Q: The target is the large ribosomal subunit protein uL22 from Bacteria, and the binder is a nanobody. What are the two sequences, and how far can the results be trusted?

A: Residues are numbered sequentially along each chain.

Target uL22: MEAKAKFTYIRQSPRKLRLVVDLVRGKGVQEALDCLKFQRKVGAVDVSKLIRSAVANALQKGGARADRLFVKTIMVDQAAIMKRFMPRAKGSASSIQKKLSHMTVVLDERI

Starting nanobody, the first reference: QVQLQESGGGLVQPGGSLRLSCAASGTLSRNDNMGWYRQAPGKERELVASIFKFDLAVYAESVEGRFTISRDNVKNTLYLQMNSLKPEDTAMYYCRDDYSESWGQGTQVTVSS

Predicted starting complex, target first:
């Protein structure tokens, strides 16, 4: 039984998020969330929220045992680049490019 | 077999608070995952909150930040603190033990002015 969650347009770069998701791929949900609790990386909160959302989805369908859930797949995709300009009235305008991310998690039950 | 008894429901105004309790009788595993579910009239039962080992908790999006699940393993009691209640929180609230697949009888929560 699989359960999924997806967060879109996260204001963290794919590179930073991938470092975090690699720590939890394949882990049981309890272990993954415990691991993320001690991470100081900025993306750890976002990954933790994503996993918690997928766990809630799994429990909504019934029949799932939360102690058997594990992170089967977790992926980070690049979303649109967010451009931001400094105010023009202060002289030179500058373009700031911030990469946004999409994250998808799939949980499954381990026997 | 685990038997579960909910209490603490009632009538409350919007913005108010209630604390639900679920007393367990019988033998609980200390590693049991437990949860609160609710069912409004004409709707399917839905998850509200679940608590895992070491008090790790997950919440339905609609209650995140307003409700807090907790438990006292000495008293074998599960709690749900409900703050900032809204009329859409009106439902029968049920306690569940995942391992035994046991449900309580439910306690009614009604939020109306």
């Amino acid at each position: 039984m699989e359960a999924k969650a997806k967060f879109t347009y996260i204001r963290q770069s794919p590179r930073k998020l991938r470092l975090v998701v690699d720590l939890v791929r394949g882990k049981g949900v309890q272990e993954a969330l415990d691991c993320l609790k001690f991470q100081r990386k900025v993306g750890a909160v976002d990954v933790s929220k994503l996993i918690r959302s997928a766990v809630a989805n799994a429990l909504q369908k019934g029949g799932a045992r939360a102690d058997r859930l594990f992170v089967k797949t977790i992926m980070v995709d690049q979303a649109a680049i967010m451009k931001r300009f400094m105010p023009r009235a202060k002289g030179s305008a500058s373009s700031i490019q911030k990469k946004l991310s999409h994250m998808t998690v799939v949980l499954d039950e381990r026997i | 077999q685990v038997q579960l008894q909910e209490s603490g429901g009632g009538l409350v105004q919007p913005g108010g608070s209630l604390r639900l309790s679920c007393a367990a009788s019988g033998t609980l595993s200390r590693n049991d995952n437990m949860g609160w579910y609710r069912q409004a009239p004409g709707k399917e039962r839905e998850l509200v909150a679940s608590i895992f080992k070491f008090d790790l908790a997950v919440y339905a999006e609609s209650v995140e930040g307003r409700f807090t699940i907790s438990r006292d393993n000495v008293k074998n009691t599960l709690y749900l603190q409900m703050n900032s209640l809204k009329p859409e929180d009106t439902a029968m609230y049920y306690c569940r033990d995942d391992y035994s697949e046991s449900w309580g009888q439910g306690t009614q929560v009604t939020v109306s002015s």

The complexes are modelled, and every effect on binding given here is presumably a fair guess by a structure prediction model, not a measurement.

Q: Trial 1 is F52Y, in the binder's CDR2. What does this mutation do?

A: It is predicted to be harmful, so the starting design stays the reference. F52 packs against V55 and A66 of the target, two small greasy residues. With Y52 the model settles on no pose it trusts, so there are no new contacts to read. A likely reason is that tyrosine brings a polar hydroxyl to a mostly nonpolar spot.

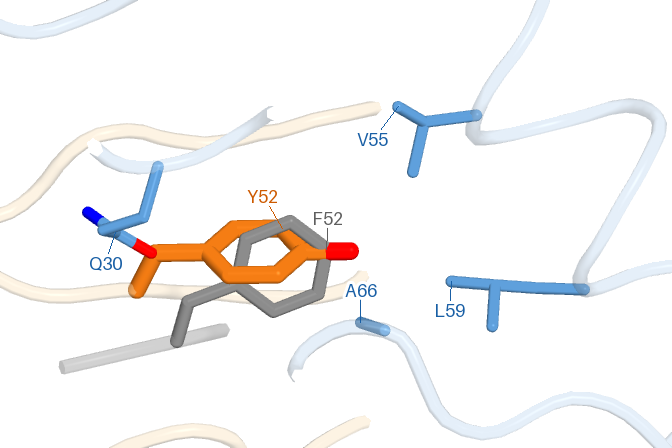
F52Y, with the old side chain in gray, the new one in orange and target residues Q30, V55, L59 and A66 in blue. These views use one predicted model apiece and draw its polar contacts as dashes; the discussion ignores those that don't recur across predictions.

Q: Trial 2 is V58M, also in CDR2. Is methionine a fair swap for valine here?

A: It comes out behind in the prediction, and the reference is unchanged. V58 packs on the target's R52 and V55. M58 is just as nonpolar but longer and more flexible, and the model finds no dependable placement for the complex. Size, rather than greasiness, may be the problem.

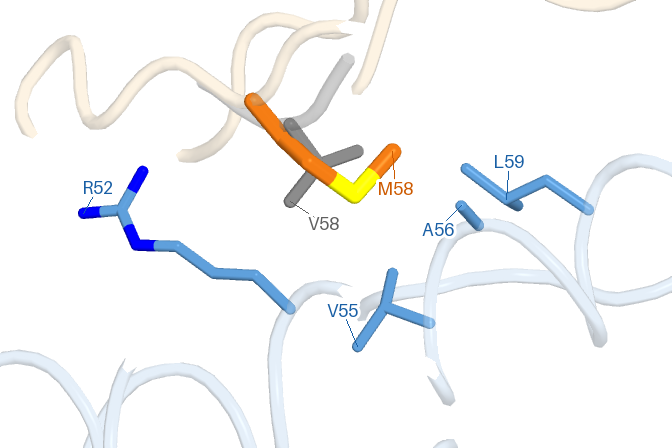
V58M beside target residues R52, V55, A56 and L59.

Q: Trial 3 joins two mutations, L56I in CDR2 and D98N in CDR3. How does the pair do?

A: The modelled interface improves, and L56I/D98N becomes the new reference. L56 packs only on the target's L33, while I56 reaches L33, D34 and K37. D98 has little more than grazing contact with R65 and A66; N98 packs on both, and its side chain hydrogen-bonds to the backbone of A64 and A66. Removing a negative charge near the target's D67 may also help. The two mutations arrive together, so neither can claim the gain.

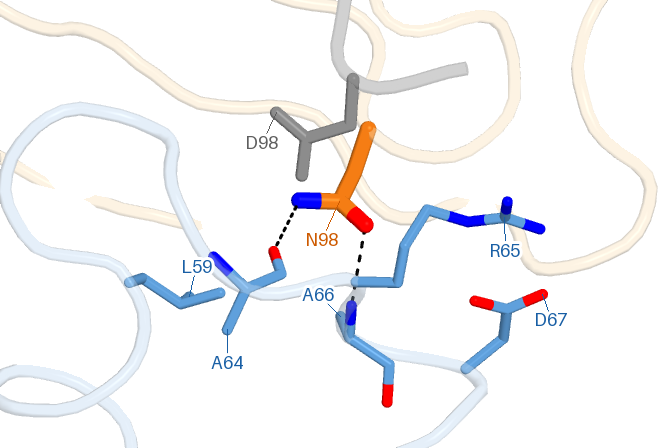
D98N beside target residues L59, A64, R65, A66 and D67.

Q: Trial 4 is Y99D, next door in CDR3. What follows from it?

A: Predicted binding is weaker, and the reference stands. Y99 makes only slight contact with the target's R65 and D67. D99 lies close to D67, and two negative charges repel, which probably explains the loss. The neighbouring N98 also loses its hydrogen bonds to the backbone of A64 and A66 and its packing on R65.

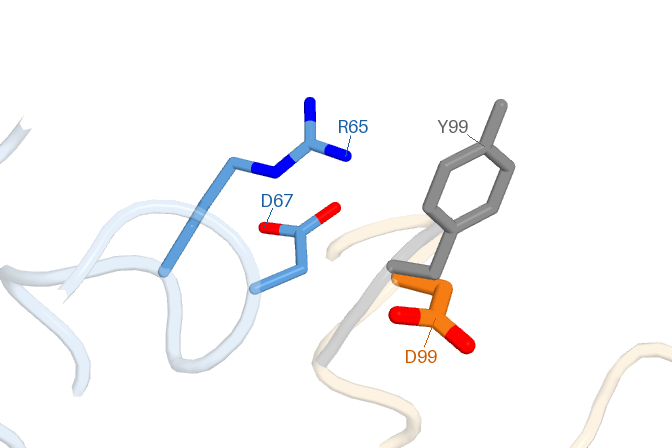
Y99D beside target residues R65 and D67.

Q: Trial 5 is R96N, at the start of CDR3. Can the shorter polar side chain stand in for arginine?

A: Not in the model: the mutant is inferior by the score, and R96 is kept. The R96 side chain packs on the target's G62 and hydrogen-bonds to its backbone. N96 holds no steady contact, perhaps because it is too short. Elsewhere, F54 gains packing on K37 and F38, and Y99 on D67, but hydrogen bonds from Y37, F54 and N98 disappear.

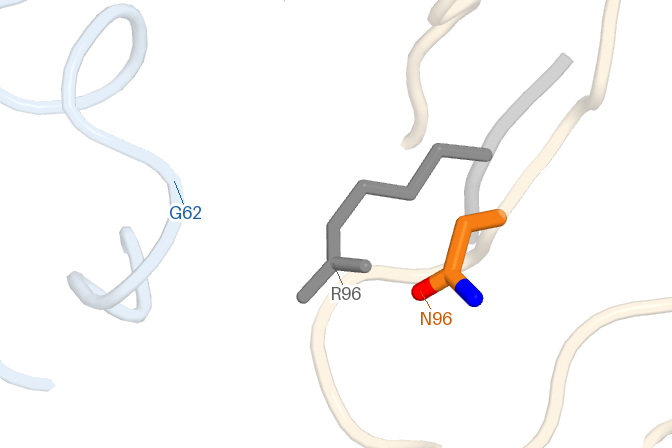
R96N beside target residue G62.

Q: Trial 6 combines F52N with Y59T, both in CDR2. What is the outcome?

A: The modelled interface deteriorates badly, and the reference holds. In this reference F52 packs on V29, Q30, V55 and A66 of the target, whereas Y59 only brushes A56. The double mutant has no reliable pose. Swapping a large aromatic for a small polar side chain at 52 would be expected to cost packing, though Y59T may share the blame.

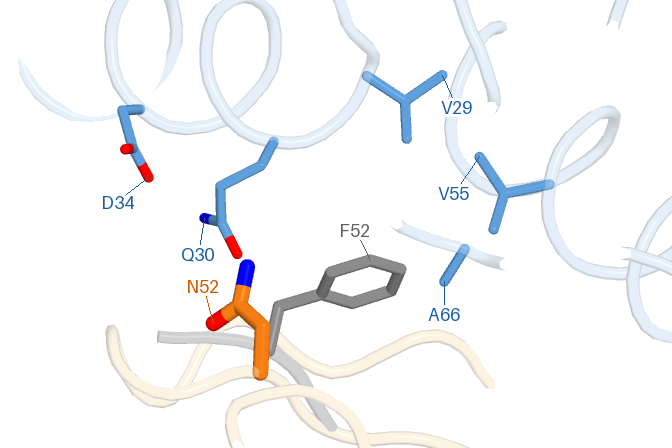
F52N, laid onto the earlier design's pose, beside target residues V29, Q30, D34, V55 and A66.

Q: Trial 7 is V58G/Y59S, a neighbouring pair in CDR2. How does it compare with the reference?

A: It is predicted to be very harmful, and the reference is kept. V58 now packs on the target's R52, V55 and A56; Y59 touches A56 only lightly. Glycine has no side chain to fill that space, a plausible cause of the loss, but the pair cannot be separated. The model again commits to no pose.

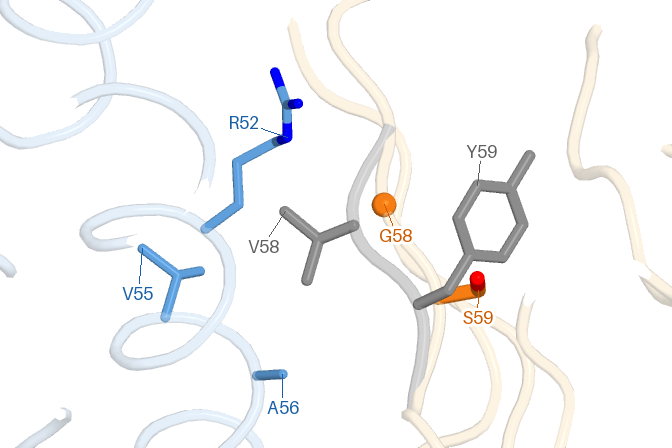
V58G/Y59S, laid onto the earlier design's pose, beside target residues R52, V55 and A56.

Q: Trial 8 pairs N31V in CDR1 with Y59W in CDR2. Does this change help?

A: The double mutant comes out behind in the prediction, so it is not carried forward. N31 has a slight contact with the target's D67, which V31 does not keep. W59 grazes R52 and A56, little more than Y59 does with A56 alone. Other contacts shift both ways: F52 gains packing on L59, while L47 loses Q60, I56 loses K37 and N98 loses R65. These changes do not show which mutation matters more.

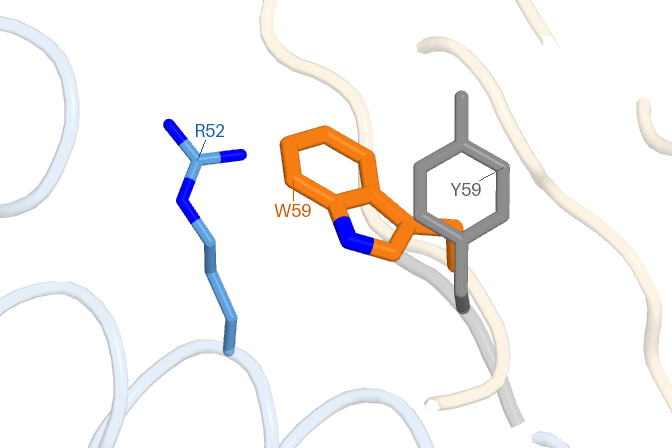
Y59W beside target residue R52.

Q: Trial 9 is N98R, in CDR3. What does arginine do at this position?

A: Predicted binding is much weaker, and N98 stays. The N98 side chain hydrogen-bonds to the backbone of the target's A64 and A66 and packs on R65 and A66. Arginine is far larger and carries the same charge as R65, so both bulk and repulsion may count against it. No trustworthy pose comes out for the mutant.

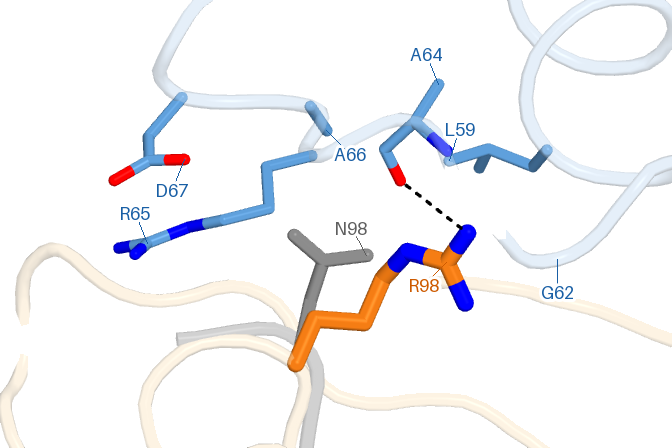
N98R beside target residues L59, G62, A64, R65, A66 and D67.

Q: Trial 10 is N31E/N98D, one mutation in CDR1 and one in CDR3. What happens with two new acids?

A: The pair is inferior by the score, and the reference remains. E31 keeps no steady contact, where N31 at least touches D67. D98 still packs on R65 and hydrogen-bonds to the backbone of A66, but it loses the bond to A64 and sits close to the like-charged D67. That repulsion is a reasonable explanation, though N31E could contribute too.

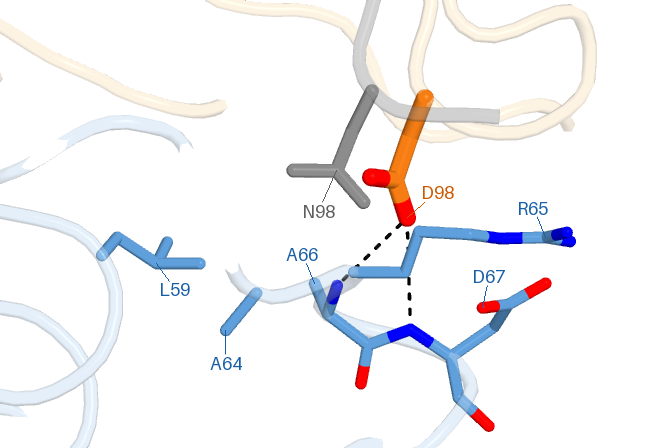
N98D beside target residues L59, A64, R65, A66 and D67.

Q: Trial 11 is R96D/E101T, both in CDR3. How does this combination fare?

A: It is predicted to be very harmful, and both original residues stay. R96 packs on G62 and hydrogen-bonds to its backbone; E101 packs on the target's R65 and forms a salt bridge with it. Uncharged T101 cannot make that salt bridge, and D96 is shorter than arginine and opposite in charge. The model offers no firm pose, and the damage cannot be divided between the two.

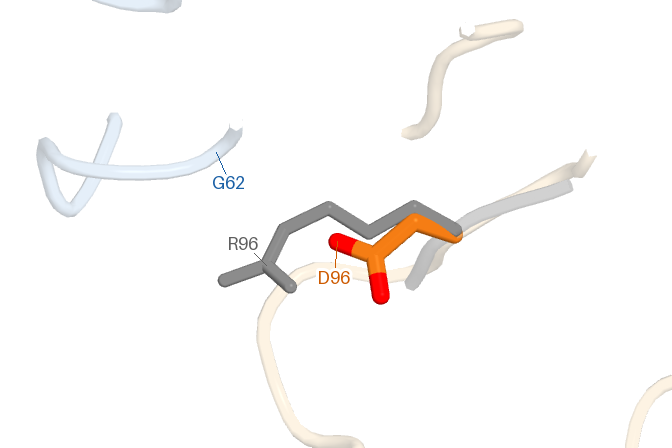
R96D, laid onto the earlier design's pose, beside target residue G62.

Q: Trial 12 is F52H/V58Y, in CDR2. Do two different rings suit these positions?

A: The modelled interface deteriorates sharply, and the reference is unchanged. F52 packs on V29, Q30, V55 and A66, and V58 on R52, V55 and A56. Histidine is more polar than phenylalanine, and tyrosine is much bulkier than valine; either could disturb the fit. The mutant's pose is too uncertain to say which does.

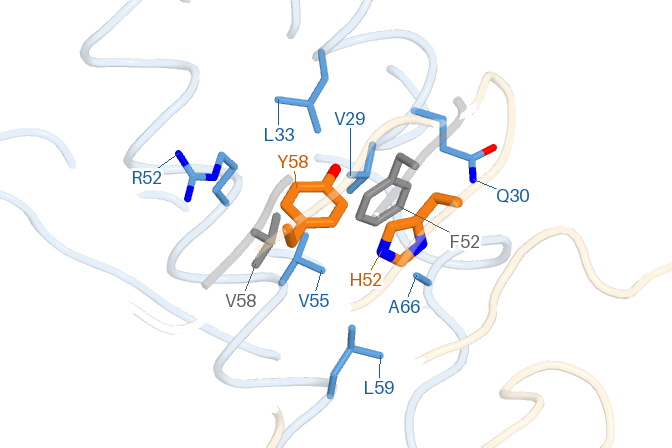
F52H/V58Y beside target residues V29, Q30, L33, R52, V55, L59 and A66.

Q: Trial 13 is F52D alone. What does an acid do there?

A: It falls far behind in the prediction, and F52 is retained. The aromatic ring that packs on V29, Q30, V55 and A66 gives way to a small, charged side chain, a poor match for largely nonpolar neighbours. No pose is confidently predicted. With no second mutation present, the loss belongs to F52D.

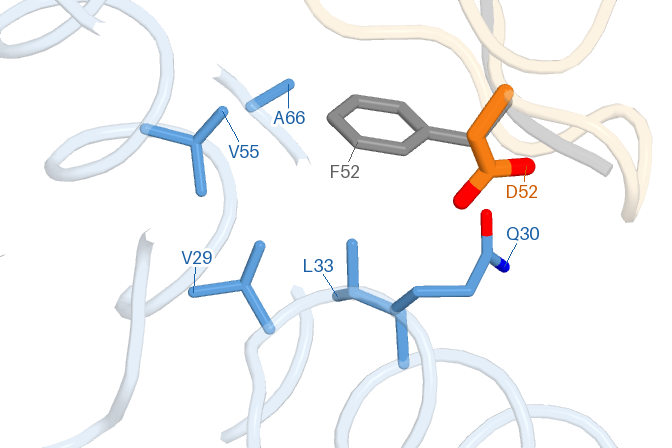
F52D, laid onto the earlier design's pose, beside target residues V29, Q30, L33, V55 and A66.

Q: Trial 14 is N31E/F52T, in CDR1 and CDR2. What is predicted?

A: Much weaker binding, so the reference stands. T52 is smaller and more polar than the phenylalanine that packs on V29, Q30, V55 and A66, which probably hurts. E31 replaces a residue in light contact with D67 and brings a like charge to that area. The pair leaves no credible pose, and its effects stay tangled.

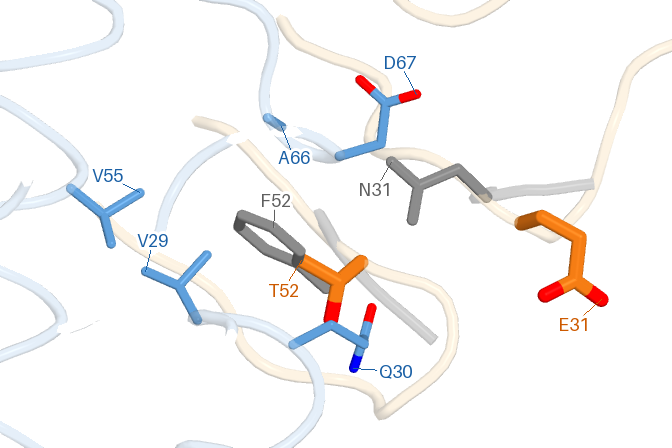
N31E/F52T, laid onto the earlier design's pose, beside target residues V29, Q30, V55, A66 and D67.

Q: Trial 15 is A57P, in CDR2. How does proline do?

A: It is predicted to be helpful, and A57P joins the reference. The contacts hardly explain why: residue 57 only skims the target's R52 before and after, and the one listed gain is F52 packing on L33. Proline stiffens a backbone, which may steady the loop, but that is conjecture.

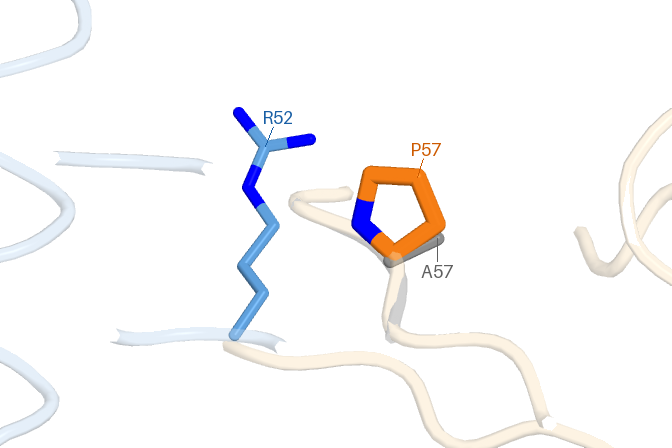
A57P beside target residue R52.

Q: Trial 16 is N98I, in CDR3. Can a greasy side chain work here?

A: The mutant is far inferior by the score, and N98 is kept. Isoleucine cannot replace the side-chain hydrogen bonds to the backbone of A64 and A66, the likeliest reason for the loss. The model shows no pose worth reading for contacts.

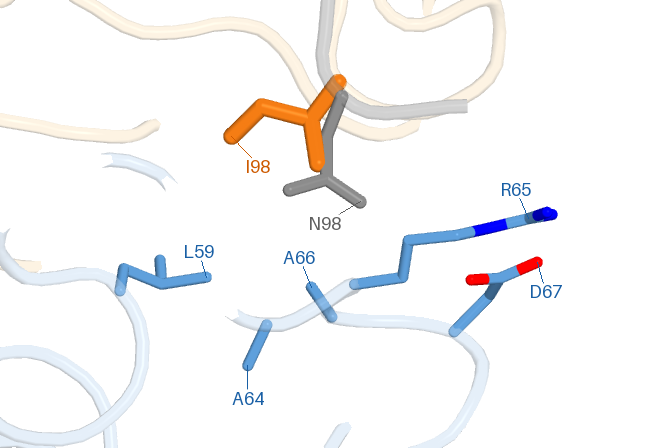
N98I beside target residues L59, A64, R65, A66 and D67.

Q: Trial 17 is F54R, in CDR2. What does this swap from aromatic to charged do?

A: It comes out ahead in the prediction and becomes the new reference. F54 packs on the target's D34 and makes a backbone hydrogen bond to K37. R54 instead forms a salt bridge with D34, and this pairing of opposite charges is the probable benefit. I56 also gains packing on D34, while E44 loses K61 and F52 loses L33.

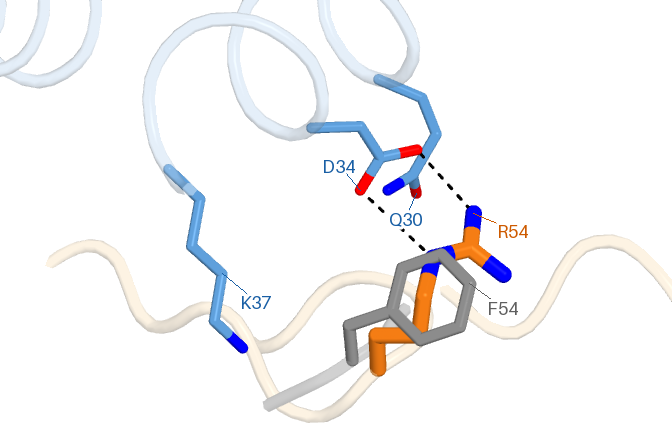
F54R beside target residues Q30, D34 and K37.

Q: Which design is best overall?

A: The one after trial 17, carrying F54R, L56I, A57P and D98N. It is predicted to be far better than the starting design, with a confident modelled interface.

Final nanobody: QVQLQESGGGLVQPGGSLRLSCAASGTLSRNDNMGWYRQAPGKERELVASIFKRDIPVYAESVEGRFTISRDNVKNTLYLQMNSLKPEDTAMYYCRDNYSESWGQGTQVTVSS

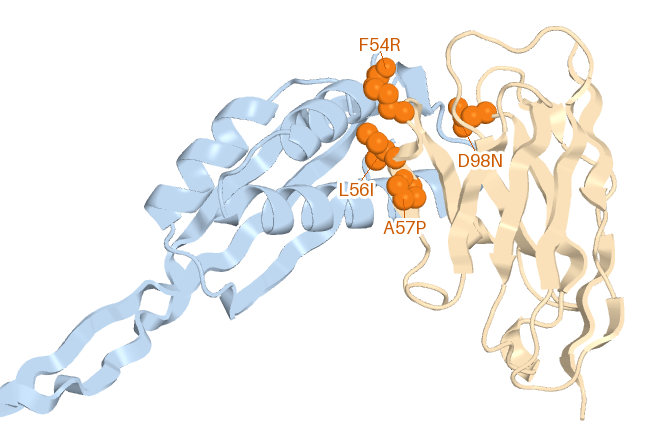
The whole final complex, with the target in pale blue, the binder in pale orange and the side chains that differ from the start as orange spheres.

Q: What, then, does this target want from a binder?

A: The predictions favor a greasy centre with polar and charged contacts around it. At 52, keep phenylalanine against V29, Q30, V55 and A66: Y and D each fail alone, and N, H and T fail in pairs. At 58, keep the compact valine on R52, V55 and A56; methionine fails alone, and glycine and tyrosine fail in pairs.

At 98, a small, neutral side chain that can hydrogen-bond to the backbone of A64 and A66 suits best; R and I do badly alone, and D trails in company with N31E. R96 is worth keeping for G62, and E101 probably for R65, though E101 is tested only alongside R96D. An arginine at 54 suits D34. I56 and P57 sit in the best design, but the case for I56 is shared with N98, and that for P57 lacks a clear contact. Avoid new acids near D67: Y99D is predicted to be harmful alone, and the pairs that place acids at 31 or 98 also lose.